# Fitting a nanobody to an oily helical surface

How does a binder cover exposed aromatic and methionine side chains while satisfying the charges and backbone groups among them? That is the problem posed by this mostly helical site on a carboxymuconolactone decarboxylase-like domain-containing protein.

Target sequence: MTDMSRTSASFQRFMTDAPAHKAAWFQAIQGLGAASTLDVKTQSLIYIGILAALRLESGIGFHVMEAKARGASREDIISAVLTGLPAAGNAVIGALGPALDAFDGI

Starting nanobody sequence: QLQLVESGGGLVQAGGSLRLSCTASGSAYAMGWFRQGPGKEREFVAYIFVSDGVTYYADSVKGRFTISRDNAKNTLYLQMNSLKSEDTAVYYCAAIIGFGFIVVYVWGKGTRVTVSS

Modelled complex:
Amino acid sequence: MTDMSRTSASFQRFMTDAPAHKAAWFQAIQGLGAASTLDVKTQSLIYIGILAALRLESGIGFHVMEAKARGASREDIISAVLTGLPAAGNAVIGALGPALDAFDGI
Amino acid sequence: QLQLVESGGGLVQAGGSLRLSCTASGSAYAMGWFRQGPGKEREFVAYIFVSDGVTYYADSVKGRFTISRDNAKNTLYLQMNSLKSEDTAVYYCAAIIGFGFIVVYVWGKGTRVTVSS
């Protein structure tokens, strides 16, 4: 299982030092989810692609687990990571290992 | 602030069953159980996603443990069957309250489960 149980020191400071901003951020997540017409599997696959393109690889594992729990195949994860290759270039390739490790339970 | 209170831990014989409960003071995107055995790191046990009830289990507990949630009581359950000595641990209720570039957990204080041979 990925290191989903640990939160970075910087994010812990955000939660402690800016509780009102933390609350607003969590509310925004809920609101965007409620407004979305995409099913959760599709939304998770899209989110994987966005995180890969932005090189925010530490969050990818949760979204891989969420997609897999809803029937995403290993090939679906590969495709989600690499969809952004023409737009974001080589950066997305770096996310392939972490995403597949999460899928494989490593 | 979301609060999680576990209960239901205790001493049980190998092969027996136990049900853990976790009452939440608010809502979450997903809820689940982790455990920490003696001298071991905390490990994932099971999740349930609140929006659609989909579940996900660690391989070590598949077929033996069942996670469920009572929406009316805002209570998470873990039914543990066919218990083994390896299941001895402090079990922690967890809630995912935020996610995106990072996953944000809230933790309960834990409830102890001891499986005797």

The structures and effects on binding described here are a prediction model's presumably reasonable guesses, and none has been measured. Each round makes one or two replacements in the current lead, the best design so far. Numbering runs sequentially along each chain rather than by an antibody scheme, and residues belong to the binder unless assigned to the target.

## The third binding loop

What does G100->N do in the middle of the third binding loop, CDR3? The modelled interface stays about the same, so the starting design remains the current lead. Glycine only grazes target Y47, L51 and H63, and asparagine is similarly loose against target Q43 and H63. Neighbouring F101 and I102 gain some packing while F99 loses some, and these changes may cancel.

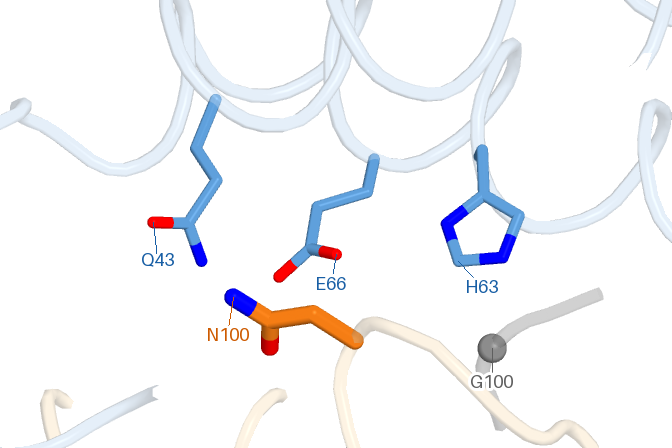
G100->N near target Q43, H63 and E66, with the old binder laid onto the new pose, the old side chain gray, the new one orange and target residues blue. These views use one predicted model apiece and draw its polar contacts as dashes; the text follows the consensus of the predictions, so the two can differ.

How does the same loop respond to I97->R/F101->M? The modelled interface deteriorates. In the current lead, I97 skims target F26 and F101 rests against target F11, W25 and L56. The variant cannot be placed reliably, so either the added charge near an oily surface or the missing ring could be responsible.

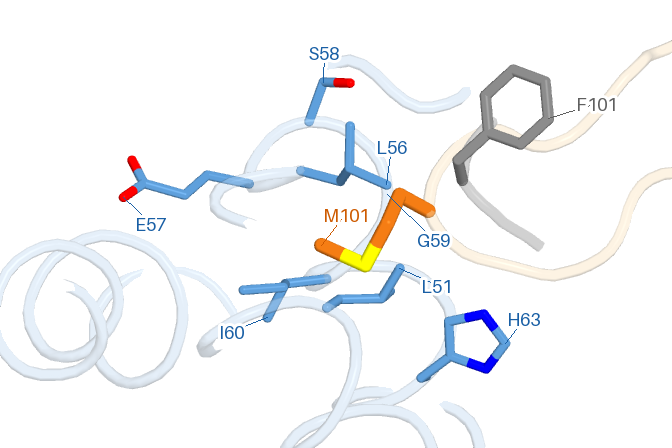
F101->M, with the variant laid onto the earlier design's pose, near target L51, L56, S58, G59 and H63.

What if those positions take I97->L/F101->H instead? The modelled interface improves, and this becomes the current lead. L97 makes no consistent contact at this stage. H101 keeps target L56, trades target F11 and W25 for L51, and forms a backbone-to-backbone hydrogen bond with target G59. The binder shifts, and F99 leaves target H63 while gaining target F11, K22 and W25. The benefit plausibly comes from this reseating of the loop, though neither replacement can be credited alone.

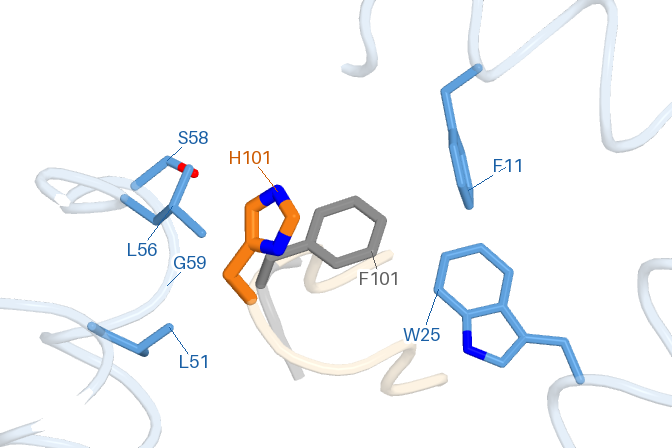
F101->H among target F11, W25, L51, L56, S58 and G59.

What comes of making the loop more polar with G98->N/H101->D? The modelled interface improves again, and both replacements carry forward. Like glycine, N98 only brushes target F26 and I29, now along with target H63. D101 gives up target L51, keeps its contacts with target L56 and G59, and adds a backbone hydrogen bond to target S58. A short polar side chain may let the backbone settle closer, although N98 could also contribute.

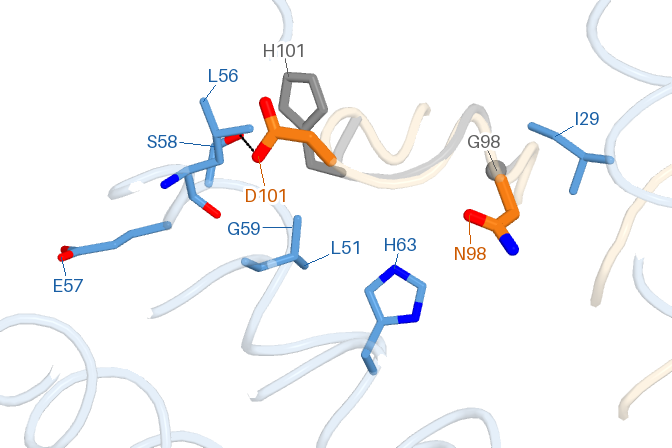
G98->N/H101->D with target I29, L51, L56, S58, G59 and H63.

## CDR3 and its surroundings

How does Y47->K/I102->Q fare, changing both the strand before the second loop, CDR2, and the flank of CDR3? The modelled interface deteriorates. Tyrosine and lysine at 47 both make only glancing contact with target M65. Q102 keeps isoleucine's contact with target F11, adds target T7 and hydrogen-bonds to the backbone of target S8. However, F49 loses target F62 and V104 loses target F11, so the new bond may not repay the lost nonpolar packing.

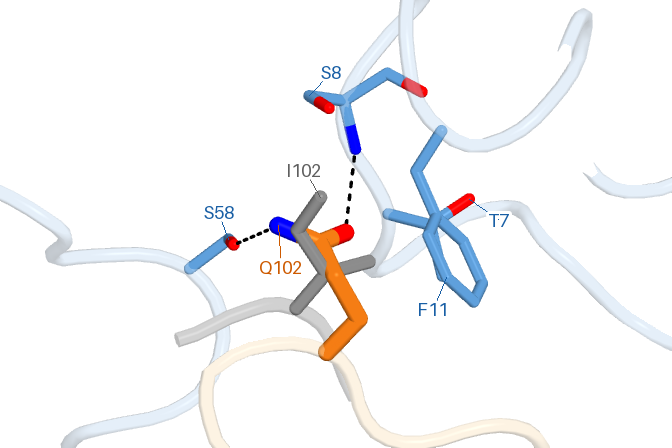
I102->Q beside target T7, S8, F11 and S58.

Does it matter if I102->L simply moves a branch of the side chain? It does, and the modelled interface deteriorates. Both isomers lie against target F11, so the contacts do not explain the result. Isoleucine's branch next to the backbone may better support the loop's shape.

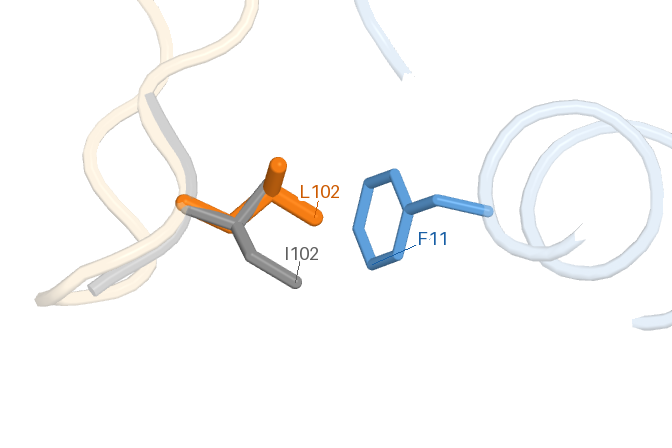
I102->L beside target F11.

What happens with A28->I/D52->S, in the first loop, CDR1, and in CDR2? The modelled interface deteriorates sharply, and no dependable pose emerges. A28 scarcely reaches target F26, whereas D52 forms a salt bridge with target R70. Serine cannot supply that charge pairing, which is a likely cost, but added bulk at 28 could also interfere.

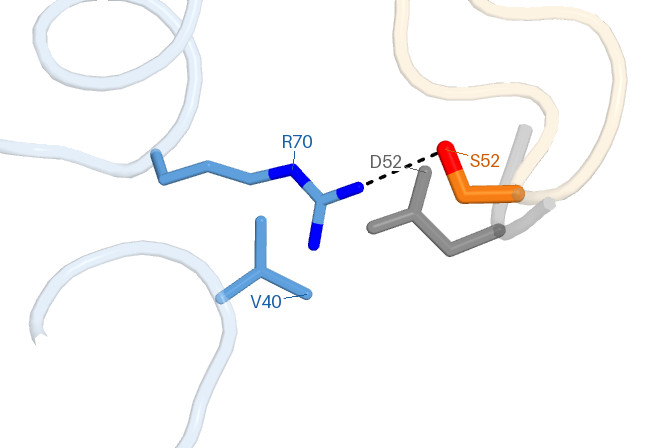
D52->S near target V40 and R70.

And N98->L/Y105->E, on opposite sides of CDR3? In this round the modelled interface deteriorates. Leucine settles against target F62 and H63, where asparagine has little contact. Glutamate, however, loses tyrosine's packing against target M4 and S5, and D101 loses its backbone hydrogen bond to target S58. These losses may outweigh the local gain.

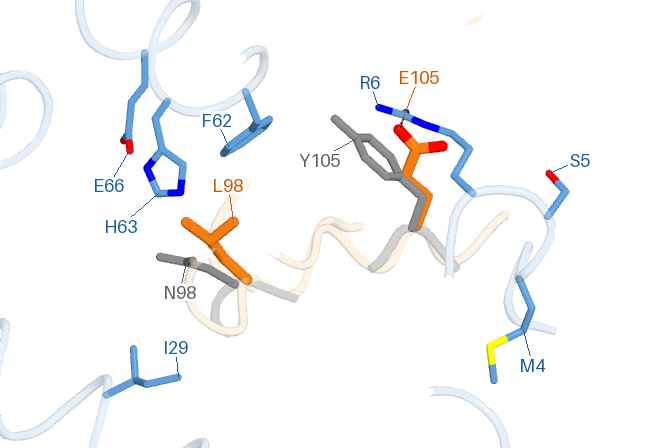
N98->L/Y105->E with target M4, S5, I29, F62 and H63.

## The face around CDR2

What follows when F49->V/Y56->F alters the aromatics at either end of CDR2? The modelled interface deteriorates severely. In the current lead, F49 lies across target F62, E66 and R70, while Y56 covers target M65, K68 and A69 and hydrogen-bonds to that lysine. The variant has no trustworthy placement, and this round cannot separate the loss of a ring from the loss of a hydroxyl.

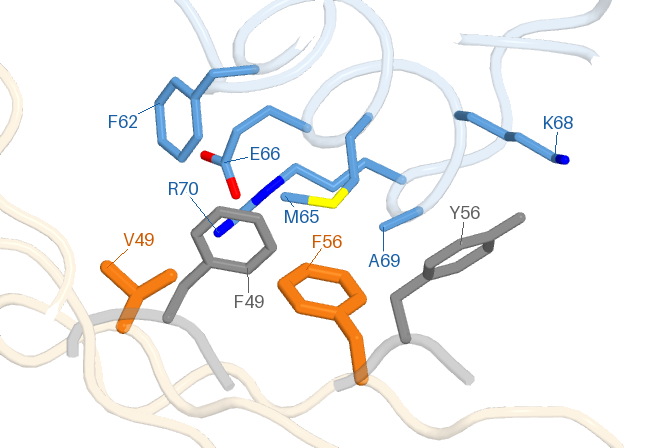
F49->V/Y56->F with target F62, M65, E66, K68, A69 and R70.

How about S51->N/Y56->M in the same region? The modelled interface is essentially unchanged, and the current lead stays. Either residue at 51 only grazes target R70. Methionine covers target M65, K68 and A69 as tyrosine does, but without the hydrogen bond, suggesting that packing is the main job at 56.

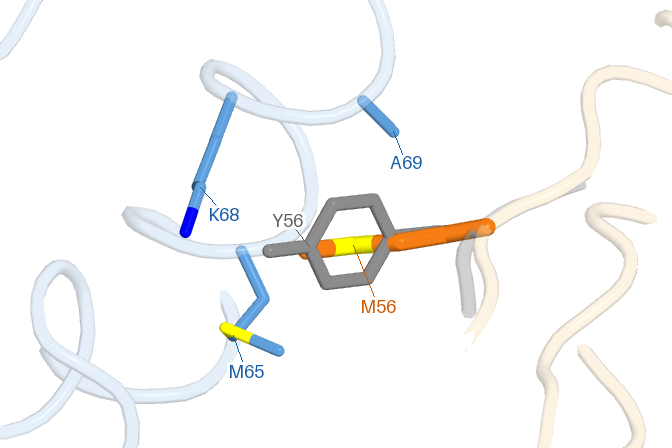
Y56->M beside target M65, K68 and A69.

What is the effect of Y47->W/I102->L, which puts a larger ring just before CDR2? The modelled interface deteriorates. Tryptophan turns a light touch on target M65 into packing, F49 gains target A69, and position 102 still meets target F11. Since I102->L is unfavourable alone, tryptophan need not be at fault, but it does not rescue the pair.

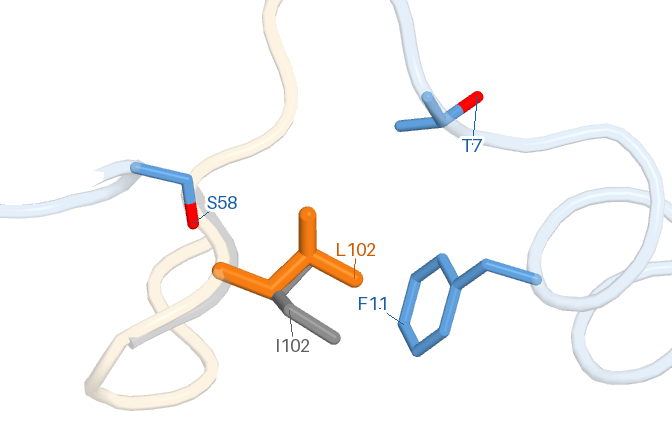
I102->L near target T7, F11 and S58.

How does CDR2 take the extra polar groups of F49->Y/V54->Q? Here too the modelled interface deteriorates. Tyrosine keeps phenylalanine's partners, and glutamine keeps valine's contacts with target A69 and R70 while hydrogen-bonding to that alanine's backbone. Elsewhere, N98 gains target F62, and L97 loses the contact it has by now made with target F26. The contacts give no clear cause, though stripping water from the new polar groups may be costly.

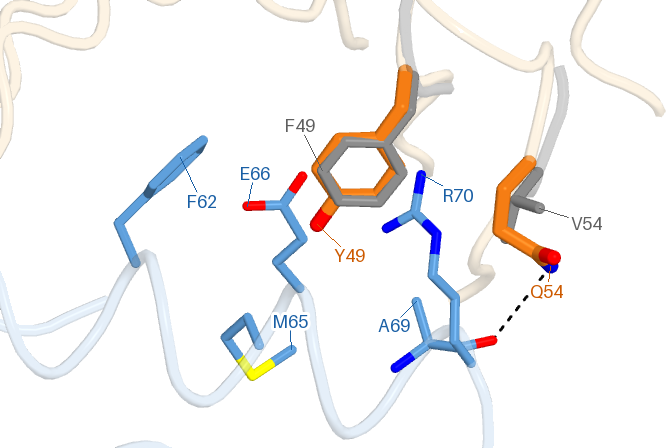
F49->Y/V54->Q with target F62, E66, A69 and R70.

## Aromatic positions across the loops

What does Y29->V do in CDR1? The modelled interface deteriorates. Tyrosine lies against target F62 and E66 and hydrogen-bonds to the glutamate, whereas valine meets target F26 and F62 and cannot make that bond. D101 also loses its backbone bonds to target S58 and G59, and L97 leaves target F26. Position 29 therefore seems to help seat CDR3 as well.

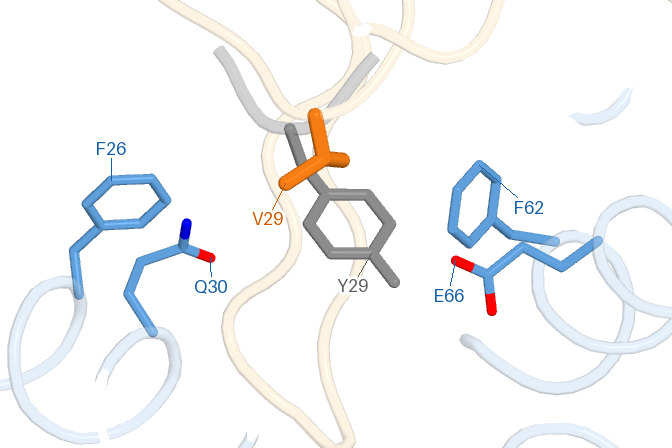
Y29->V among target F26, Q30, F62 and E66.

What happens when F99->W enlarges the ring in CDR3? The modelled interface deteriorates greatly. Tryptophan retains phenylalanine's contacts with target F11, K22, W25 and F26 and adds target I29, so lost partners cannot explain it. The larger ring may fit this hollow awkwardly, since touching more residues does not guarantee a better match in shape.

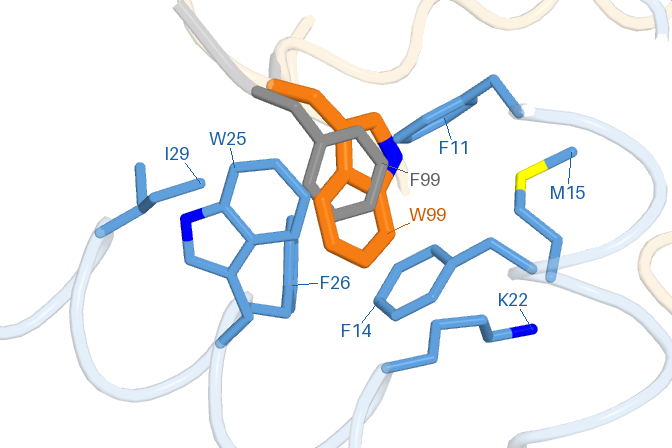
F99->W among target F11, K22, W25, F26 and I29.

How do smaller, polar rings fare in CDR1 and CDR2, with Y29->H/F49->H? The modelled interface holds about level, and the pair is not kept. H29 preserves the packing against target F62 and the hydrogen bond to target E66, adding another to target Q30. H49 only skims target E66 and R70, and Y56 loses its contact with target M65 and its bond to target K68. Meanwhile, binder Y47 bonds to target E66 and reaches target A69, so new contacts may offset the losses.

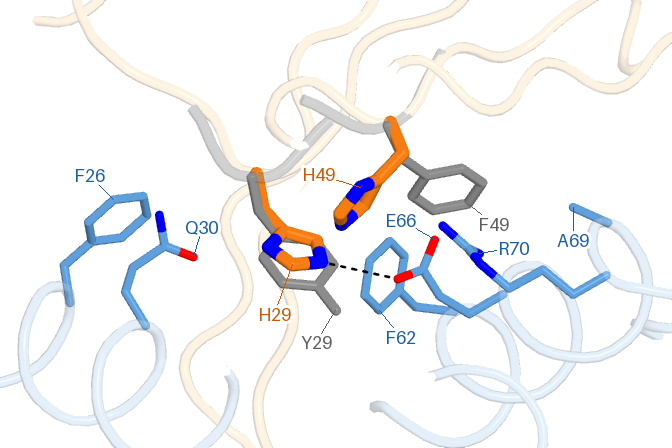
Y29->H/F49->H with target Q30, F62, E66, A69 and R70.

What if Y56->I puts a branched aliphatic side chain at the end of CDR2? The modelled interface improves, making this the current lead. Isoleucine covers target M65, K68 and A69 without tyrosine's hydrogen bond. New packing appears between A30 and target F62, F44 and target M65, and V103 and target G59. Its compact shape may let the whole face sit closer, a benefit not seen in the variant carrying flexible methionine.

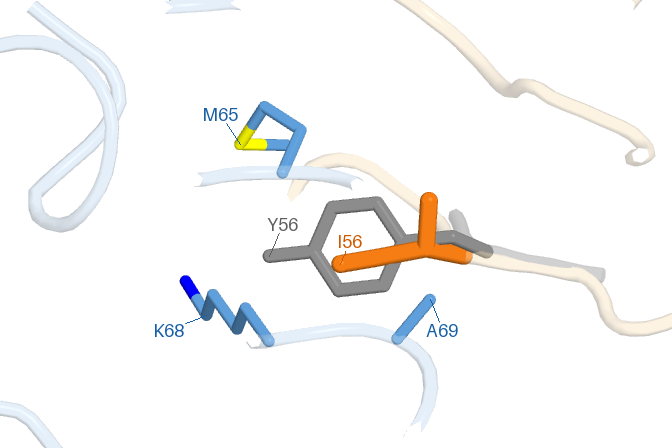
Y56->I beside target M65, K68 and A69.

What results from adding charges to CDR2 and CDR3 through T55->K/F99->E? The modelled interface deteriorates steeply, leaving the binder's placement uncertain. T55 hardly touches target A69, while F99 nestles among target F11, K22, W25 and F26. A carboxylate in that largely aromatic hollow is the likelier problem, even with a target lysine nearby, but its effect is not isolated.

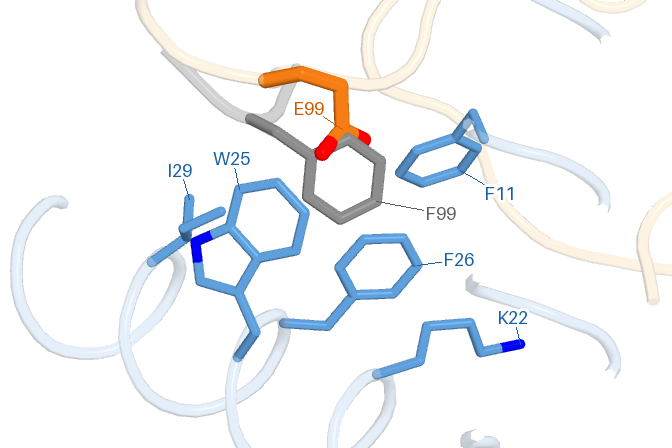
F99->E with target F11, K22, W25, F26 and I29.

What does F49->V do on its own? The modelled interface deteriorates by a wide margin. Phenylalanine now spans target F62, E66, A69 and R70, whereas valine just brushes target E66 and R70. A30, V54 and I56 each lose packing too, and gains by binder Y47 and N98 do not compensate. Histidine also makes little contact here yet is tolerated alongside H29, so either a flat ring matters or that partner replacement makes up the difference.

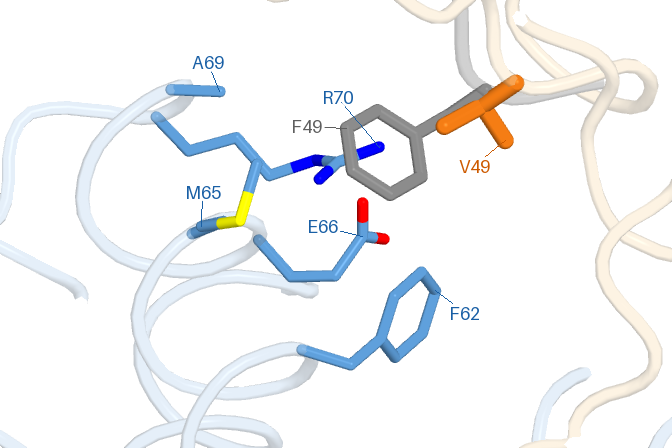
F49->V with target F62, M65, E66, A69 and R70.

How does Y29->K/I102->F play out, with a charge in CDR1 and a ring in CDR3? The modelled interface deteriorates heavily. Lysine keeps target F62 and swaps tyrosine's hydrogen bond for a salt bridge with target E66, but both it and L97 lose target F26. F102 meets target F11 as isoleucine does. Backbone bonds from G100 to target H63 and from D101 to target G59 disappear, while others form to target W25 and Y47. Either replacement might drive this apparently costly rearrangement.

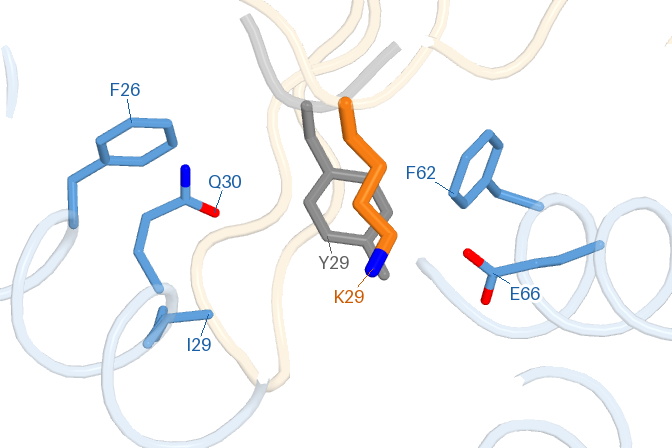
Y29->K among target F26, I29, Q30, F62 and E66.

## The whole interface

The best design carries I97->L/G98->N/F101->D/Y56->I, with position 101 passing through histidine on the way. Its modelled interface improves greatly on the starting one and is predicted with moderate confidence.

Final sequence: QLQLVESGGGLVQAGGSLRLSCTASGSAYAMGWFRQGPGKEREFVAYIFVSDGVTIYADSVKGRFTISRDNAKNTLYLQMNSLKSEDTAVYYCAAILNFGDIVVYVWGKGTRVTVSS

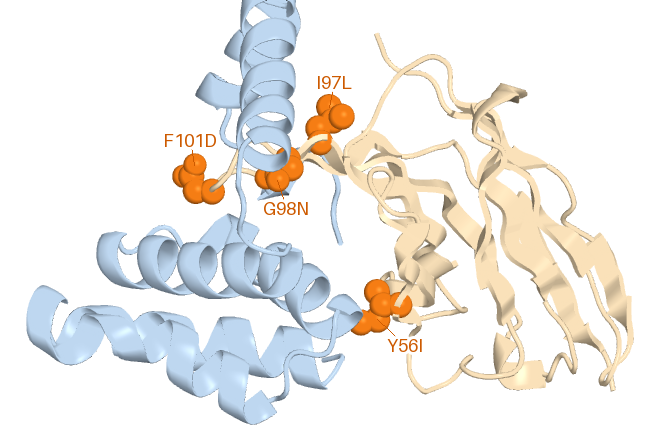
The whole final complex, with the target pale blue, the binder pale orange and the side chains that differ from the start as orange spheres.

In CDR3, the predictions favor phenylalanine at 99 for the hollow formed by target F11, K22, W25 and F26, and isoleucine at 102 against target F11. They also favor a short polar residue at 101, in company with L97 and N98, with the loop's backbone bonded to target S58, G59 and H63.

Along the target helix from F62 to R70, they favor a ring at 29 that can hydrogen-bond to target E66, a flat ring such as phenylalanine at 49, and compact nonpolar side chains at 56 and probably 54. An acid at 52 opposite target R70 appears worth keeping, though that evidence comes from a paired replacement.

The predictions argue against enlarging or charging 99, shrinking 29 or 49 to valine, and exchanging I102 even for leucine. They also caution against accepting a new hydrogen bond or salt bridge at the expense of existing packing and backbone contacts.